The target is a UBC core domain-containing protein from Mesangiospermae.

Target sequence: MNYDILVVVCTFKLTLQFTEDYPNKPPTVRFVSRMFHPNIYADGSICLDILQNQWSPIYDVAAILTSIQSLLCDPNPNSPANSEAARLFSENKREYNRRVREIVEQSWTAD

Starting binder sequence: PLKPVKKLMKKYKNFEAEIGPSPKGGGGPQIVMNVDAKDPEEALREVREAKAEVEQMPDSDPAKHNWLSLLNMMERSALRKLAQ

In silico complex, binder last:
Amino acid sequence: MNYDILVVVCTFKLTLQFTEDYPNKPPTVRFVSRMFHPNIYADGSICLDILQNQWSPIYDVAAILTSIQSLLCDPNPNSPANSEAARLFSENKREYNRRVREIVEQSWTAD
Amino acid sequence: PLKPVKKLMKKYKNFEAEIGPSPKGGGGPQIVMNVDAKDPEEALREVREAKAEVEQMPDSDPAKHNWLSLLNMMERSALRKLAQ
């Protein structure tokens, strides 16, 4: 089971923290839900270009969240935050999908 | 003109969002955003005052759309809490 299916049947929680410099600077966005994904750090922070060096004040919250949803389904090989997830995504998709399912099932029992 | 919005953001600094299934079982996933407000009626008034200030910004300023989008989500969150 991959993230394309999981976003239809599961809920992924995030926090956003805006600063006084918003929208000149992006908000801080972190997953609260435990994740296994090439571009998501263990602490839930997200390696995504529009939250970093490609930020523009034209992006609103909906654009940010839509971009994050898209990132879940389409990992960026150029921004690895989890090297094991990145390796599995490129080299062993079956094991990658198994690890994604395992982490999501753990979140169901940890609630 | 942005002072009321910045003051509001300091007061409501923690926002929660969810990416997940549509409640009505329609197409793809839904994005929901909530503001952490103990007094939703006060939050609603504060958001509406901030929206009035932002509406005075030039339409050519990309920050206007950005702030209105966020404030609309905060307003919707406060209204949902009042309906509970």

All structures and binding effects described here are computed predictions, not measurements.

## Step 1: Pro62Phe

How does the binder change Pro62Phe rate for predicted binding?

Result: Neutral, most likely, so the starting binder remains the parent sequence. In the binder's third helix, Pro62 only grazes target Pro57 and Ile58. Phenylalanine rests against target Pro23 and Pro57, but this fuller contact brings no evident advantage.

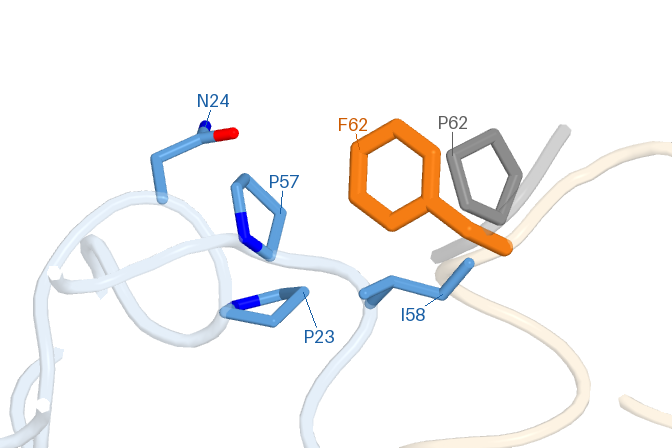
Pro62Phe, with the old side chain gray, the new one orange, and target Pro23, Asn24, Pro57 and Ile58 blue. Dashes in these pictures mark polar contacts in a single prediction; the discussion ignores those that don't recur across predictions.

## Step 2: Asn66Val

What consequence is Asn66Val expected to have for binding?

Result: Predicted binding becomes much weaker, and the change is dropped. From the binder's third helix, Asn66 hydrogen-bonds to target Tyr22 and the backbone of target Pro57 and Tyr59. Valine's side chain cannot make these bonds, which may be why the variant cannot be placed reliably on the target.

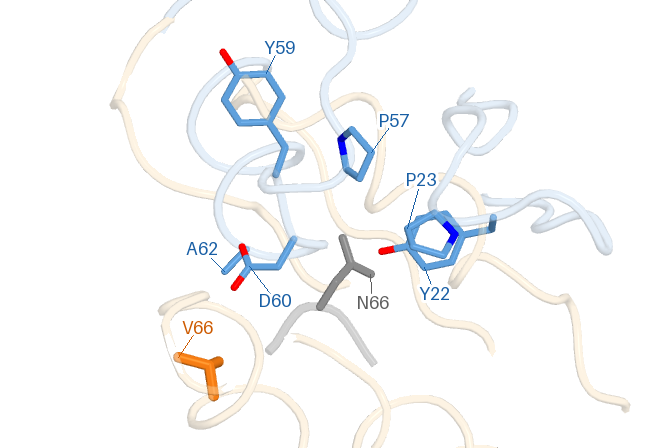
Asn66Val laid onto the parent's pose, near target Tyr22, Pro23, Pro57, Tyr59 and Asp60.

## Step 3: His65Tyr + Asn66Lys + Leu70Met

Would His65Tyr + Asn66Lys + Leu70Met alter the binder's modelled grip on the target?

Result: Yes, it is predicted to bind more weakly, so the parent sequence stays. Binder position 65 loses its hydrogen bond to target Asp60. Lys66 trades asparagine's hydrogen bonds for one to the backbone of target Ile58, while Met70 preserves contact with target Phe18. The lost polar bonds are a plausible cause, though no change is isolated.

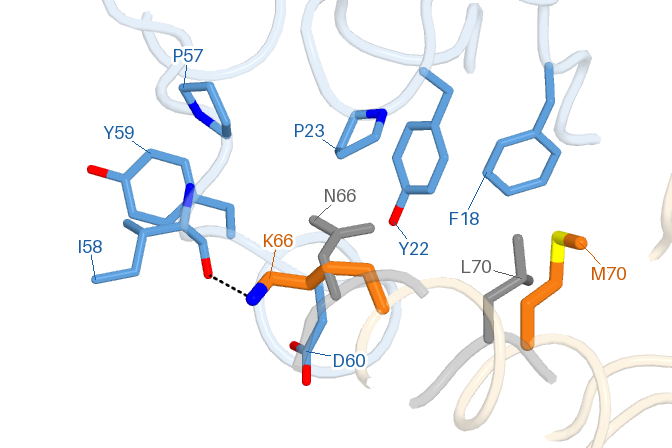
Asn66Lys + Leu70Met, with target Phe18, Tyr22, Ile58 and Asp60.

## Step 4: Phe15Leu + Arg76Lys

Is the Phe15Leu + Arg76Lys variant predicted to bind more tightly than the parent sequence?

Result: Yes, its computed binding is tighter, and both changes are carried forward. In the binder's first strand, Leu15 keeps phenylalanine's backbone hydrogen bond to target Leu16 and its contact with target Phe18. Binder position 76, in the third helix, has no lasting target contact either way. Leucine may fit better, but the contacts neither explain the gain nor assign the credit.

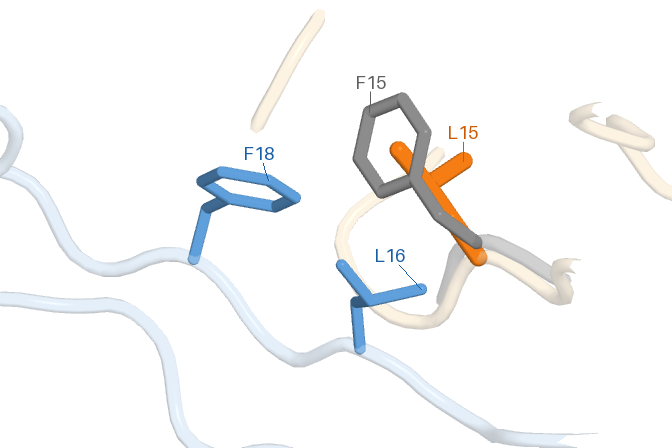
Phe15Leu beside target Leu16 and Phe18.

## Step 5: Leu8Ile + Ala17Leu + Pro21Phe

If built, would the Leu8Ile + Ala17Leu + Pro21Phe variant be expected to outbind the parent sequence?

Result: Probably not; it is predicted to fall far short and is discarded. The binder's loop residue Pro21 lies against target Val8, Val9 and Cys10. Phenylalanine instead meets target Phe12, Gln69 and Leu72, with a backbone bond to Cys10. Binder Leu17 adds contact with target Leu16, and position 8 stays off the interface. Among other losses, binder Ser69 no longer hydrogen-bonds to target Asp60, suggesting that added bulk shifts the binder.

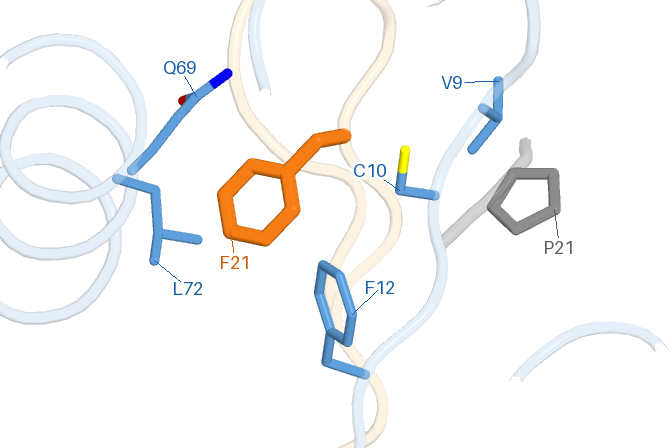
Pro21Phe, with the old binder laid onto the new pose, near target Cys10, Phe12, Gln69 and Leu72.

## Step 6: Ala17Leu + Ile19Ala + Ile31Val

Does Ala17Leu + Ile19Ala + Ile31Val gain or lose predicted affinity relative to the parent sequence?

Result: It loses a great deal of predicted affinity and is set aside. Binder Ala19 keeps the backbone bond to target Phe12 but loses isoleucine's contacts with target Leu14 and Gln69. Leu17 again reaches target Leu16, Val31 still touches target Leu65, and binder Ser69 leaves target Asp60. Lost hydrophobic packing at position 19 may matter, as may Ala17Leu, which step 5 shares.

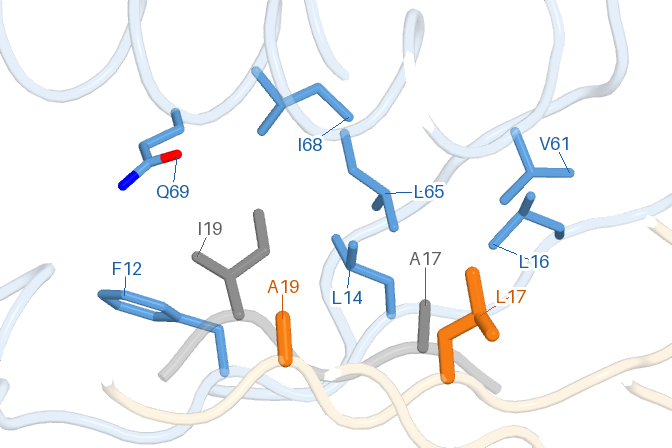
Ala17Leu + Ile19Ala, with target Phe12, Leu14, Leu16, Leu65 and Gln69.

## Step 7: Lys6His + Leu15Ser + Asn66Val

How does Lys6His + Leu15Ser + Asn66Val rate for modelled binding?

Result: Harmful, most likely, and none of it is kept. Binder position 6 loses contact with target Glu20, and the small, polar Ser15 no longer reaches target Phe18. Val66 settles against the target here, unlike in step 2, but lacks the bonds to the backbone of target Pro57 and Tyr59. Both hydrophobic and polar losses may contribute.

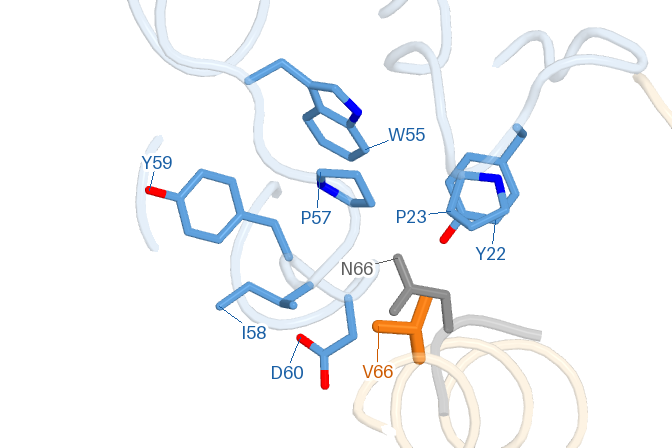
Asn66Val among target Tyr22, Pro23, Pro57, Ile58, Tyr59 and Asp60.

## Step 8: Glu16Arg + Ile19Arg + Ser69Asp

Would Glu16Arg + Ile19Arg + Ser69Asp leave predicted binding any different from that of the parent sequence?

Result: Yes, it is predicted to be far weaker, and the changes are rejected. No dependable bound arrangement emerges, so any explanation rests on the old contacts. Binder Glu16 only skims the target, but Arg19 would bring charge beside the target's hydrophobic Leu14. Binder Asp69 could also repel target Asp60, serine's hydrogen-bond partner.

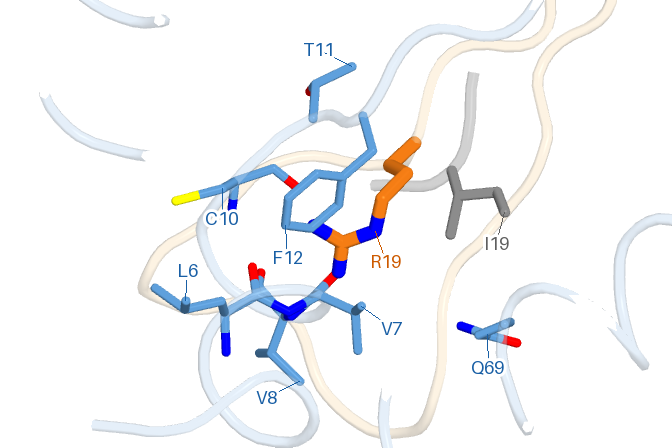
Ile19Arg laid onto the parent's pose, near target Val8, Cys10, Phe12 and Gln69.

## Step 9: Lys6Glu + Lys10His

What does Lys6Glu + Lys10His do to computed binding?

Result: Predicted binding is essentially unchanged, and the parent sequence stays. In the binder's first helix, position 6 loses contact with target Glu20, while position 10 only brushes that residue before and after. These lysines appear dispensable, despite the nearby negative charge.

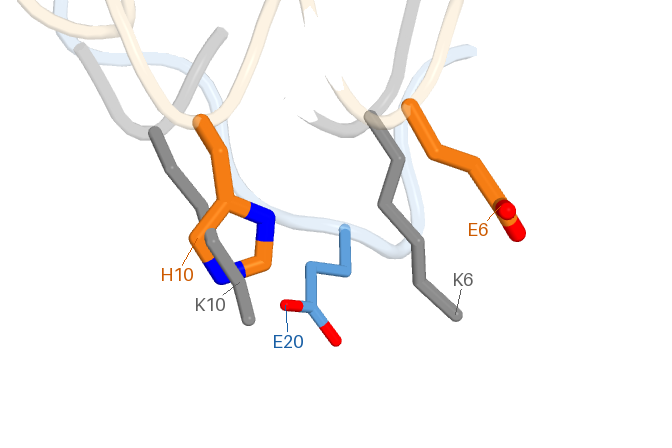
Lys6Glu + Lys10His near target Glu20.

## Step 10: Leu15Ile

Is the Leu15Ile variant expected to bind more tightly than the parent sequence?

Result: No, modelled binding is about the same, so Leu15 remains. Isoleucine preserves the backbone bond to target Leu16 and the contact with target Phe18, while binder Met33 gains contact with target Leu65. An equally large hydrophobic side chain seems to serve as well.

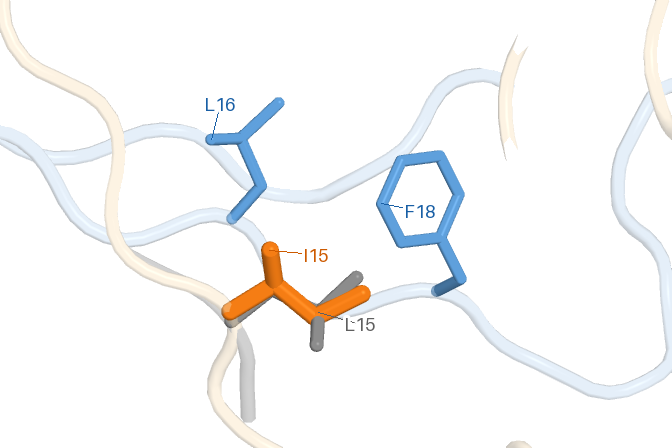
Leu15Ile beside target Leu16 and Phe18.

## Step 11: Leu15Val

Assuming Leu15Val were built, would it be expected to beat the parent sequence at binding?

Result: Probably not; it is predicted to fall short and is not kept. Valine retains the same bond to target Leu16 and contact with target Phe18, so the contacts alone do not explain the loss. Since the similarly branched isoleucine is tolerated, valine's smaller size is the likelier cause.

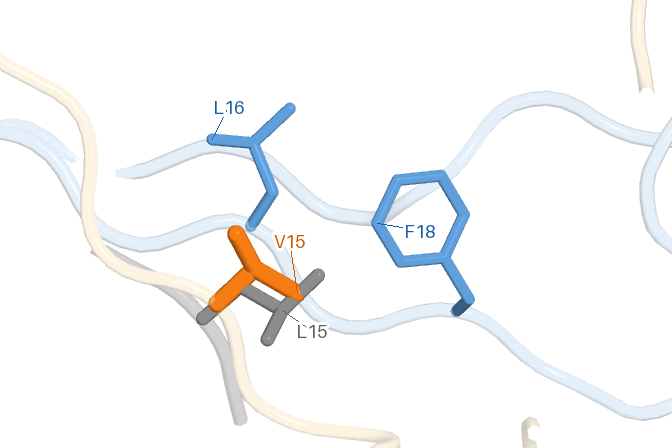
Leu15Val beside target Leu16 and Phe18.

## Step 12: Lys10Val + Ile19His + Pro21Ile

Does Lys10Val + Ile19His + Pro21Ile raise or lower computed affinity?

Result: Computed affinity drops sharply, and the parent sequence stands. The variant has no convincing placement on the target. Histidine brings a polar ring where binder Ile19 meets target Leu14, and isoleucine removes the rigid proline lying against target Val8 through Cys10. Either seems a likelier cause than replacing the binder's peripheral Lys10, though the effects cannot be separated.

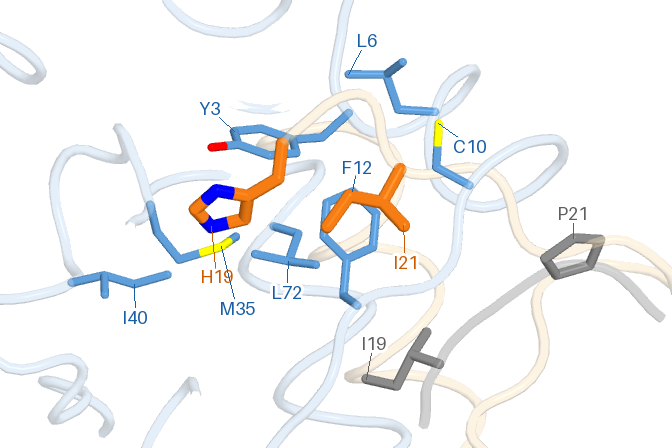
Ile19His + Pro21Ile laid onto the parent's pose, near target Leu6, Cys10, Phe12 and Leu72.

## Step 13: Ile19Phe + Asn66Tyr

How does Ile19Phe + Asn66Tyr rate as a change to predicted binding?

Result: Very harmful, most likely, and the pair is dropped. Binder Phe19 reaches further than isoleucine, adding packing with target Phe12, Leu65, Ile68 and Leu72. Tyr66 bonds to the backbone of target Ile58 instead of Pro57 and Tyr59, and binder Ser69 loses target Asp60. The disrupted polar site may outweigh the added packing, or phenylalanine may itself be too bulky.

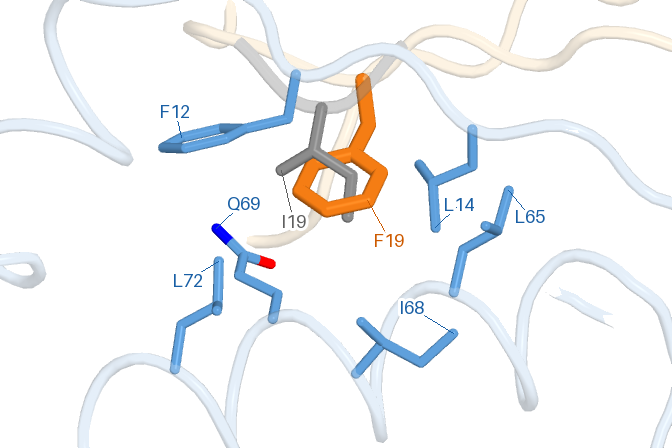
Ile19Phe among target Phe12, Leu14, Leu65, Ile68, Gln69 and Leu72.

## Step 14: Pro40Val

What consequence does Pro40Val have for modelled binding?

Result: Predicted binding becomes stronger, and Val40 joins the parent sequence. Neither residue at this position in the binder's second helix holds a target contact. Elsewhere, binder Ile19, Pro29 and Ile31 gain contacts with target Ile68, Leu65 and Val61, respectively, while contacts with target Val7 and Lys13 are among those lost. The effect is presumably indirect, perhaps a small adjustment of the binder's fold.

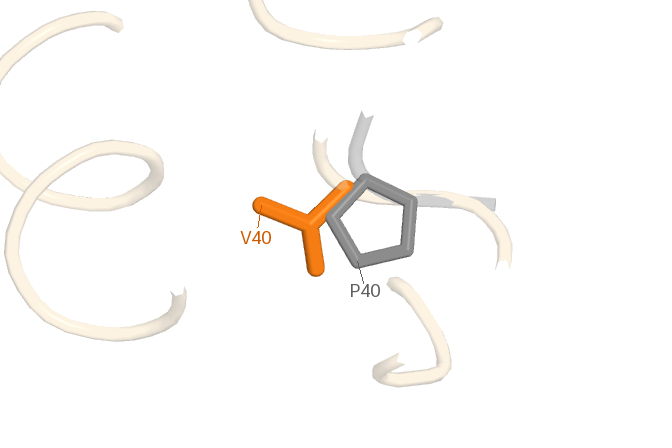
Pro40Val, with no target residue close enough to draw.

## Step 15: Glu18Gln + Ala37Pro + Ala78Leu

Would Glu18Gln + Ala37Pro + Ala78Leu be expected to bind any differently from the parent sequence?

Result: Yes, it is predicted to bind more strongly, and all three changes are carried forward. In the binder's first strand, Gln18 touches target Thr11 as glutamate does, but without the charge. Binder positions 37 and 78, in the second and third helices, remain off the interface. The contacts do not explain the gain or single out its source.

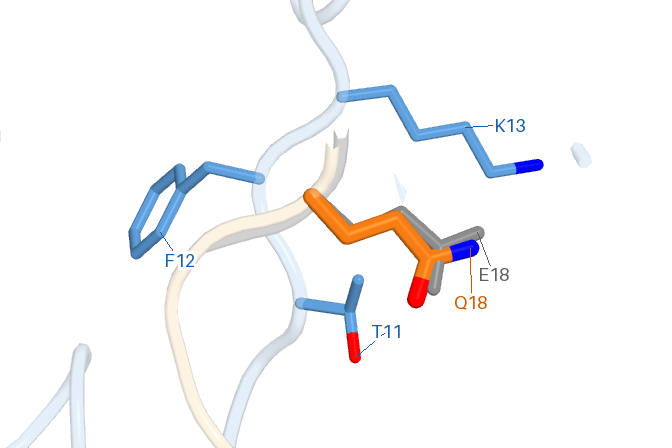
Glu18Gln beside target Thr11, Phe12 and Lys13.

## Step 16: Asp39Glu

Is the Asp39Glu variant predicted to hold the target more tightly than the parent sequence does?

Result: No, computed binding is essentially unchanged, and Asp39 stays. The change lengthens a side chain in the binder's second helix while preserving its charge. Neither version makes lasting contact with the target, which fits the neutral outcome.

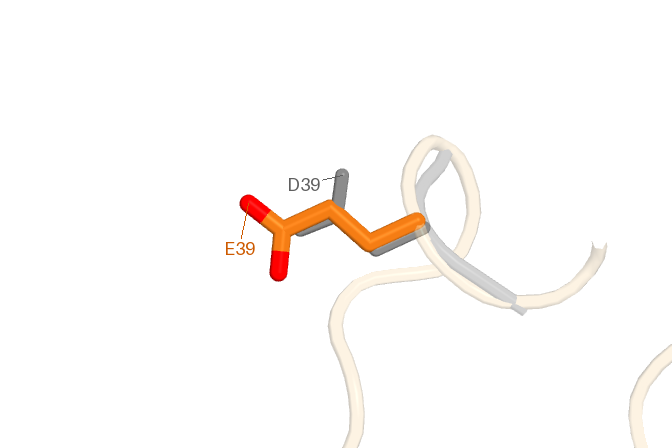
Asp39Glu, with no target residue close enough to draw.

## Step 17: Asn66Trp

If built, would Asn66Trp be expected to beat the parent sequence at binding?

Result: Probably not; it is predicted to fall far short and is discarded. Tryptophan keeps a hydrogen bond to the backbone of target Pro57 but loses those to target Tyr22 and Tyr59. The backbone bond between binder Lys13 and target Phe18 also disappears. A large ring seems unable to reproduce the bonding geometry of asparagine's compact amide.

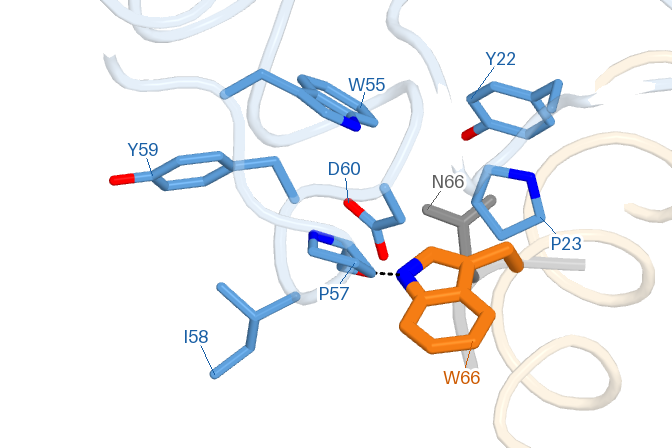
Asn66Trp among target Tyr22, Pro23, Pro57, Tyr59 and Asp60.

## Step 18: Met9Phe

Does Met9Phe gain or lose modelled affinity compared with the parent sequence?

Result: It loses modelled affinity, so Met9 is retained. Both side chains reach from the binder's first helix to target Phe18, and the variant even adds contacts elsewhere, with target Thr11 and Pro23. The contacts leave the loss unexplained, though flexible methionine may fit better than a rigid ring.

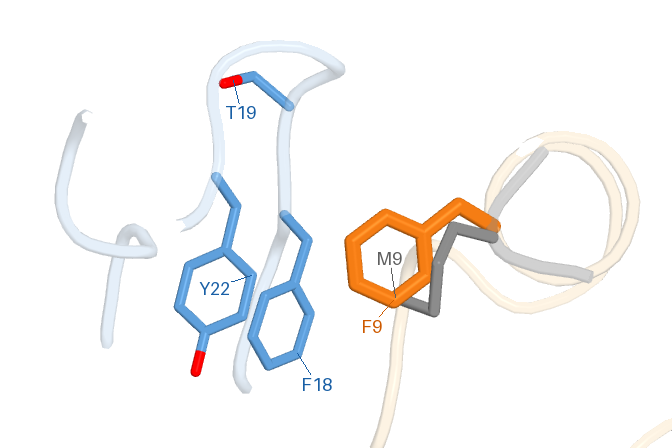
Met9Phe near target Phe18, Thr19 and Tyr22.

## The resulting binder

The best design carries Phe15Leu + Glu18Gln + Ala37Pro + Pro40Val + Arg76Lys + Ala78Leu. It is predicted to bind far better than the starting binder, through a confidently modelled interface.

Final binder sequence: PLKPVKKLMKKYKNLEAQIGPSPKGGGGPQIVMNVDPKDVEEALREVREAKAEVEQMPDSDPAKHNWLSLLNMMEKSLLRKLAQ

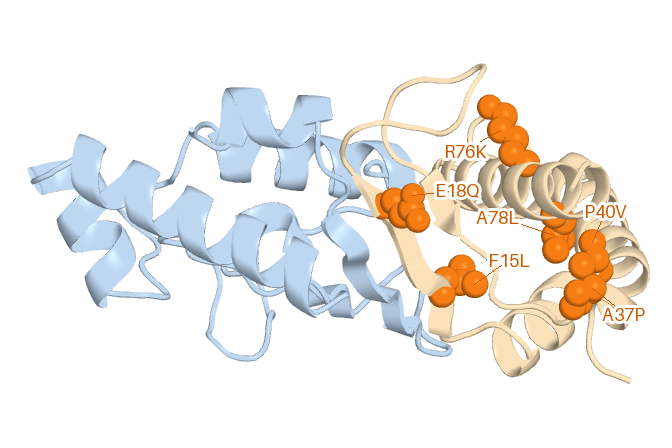
The whole final complex, with the target pale blue, the binder pale orange, and side chains that differ from the start as orange spheres.

## What the predictions favor

The predictions favor a binder strand whose positions 15, 17 and 19 pair backbone to backbone with target Leu16, Leu14 and Phe12. Leucine or isoleucine suits binder position 15, joining Met9 and Leu70 around target Phe18. Binder Ala17, Ile19 and Pro21 are best retained, although their replacements appear only alongside other changes.

On the binder's third helix, the predictions favor Asn66 for its hydrogen bonds to target Tyr22, Pro57 and Tyr59, with binder His65 and Ser69 bonding to target Asp60. Away from the interface, Val40 is the only favorable change tested alone.

The predictions argue against replacing binder Asn66, shrinking Leu15 or putting phenylalanine at position 9 and, less directly, against a tiny, charged or aromatic residue at position 19. Added bulk and extra contacts do not by themselves improve predicted binding to this target.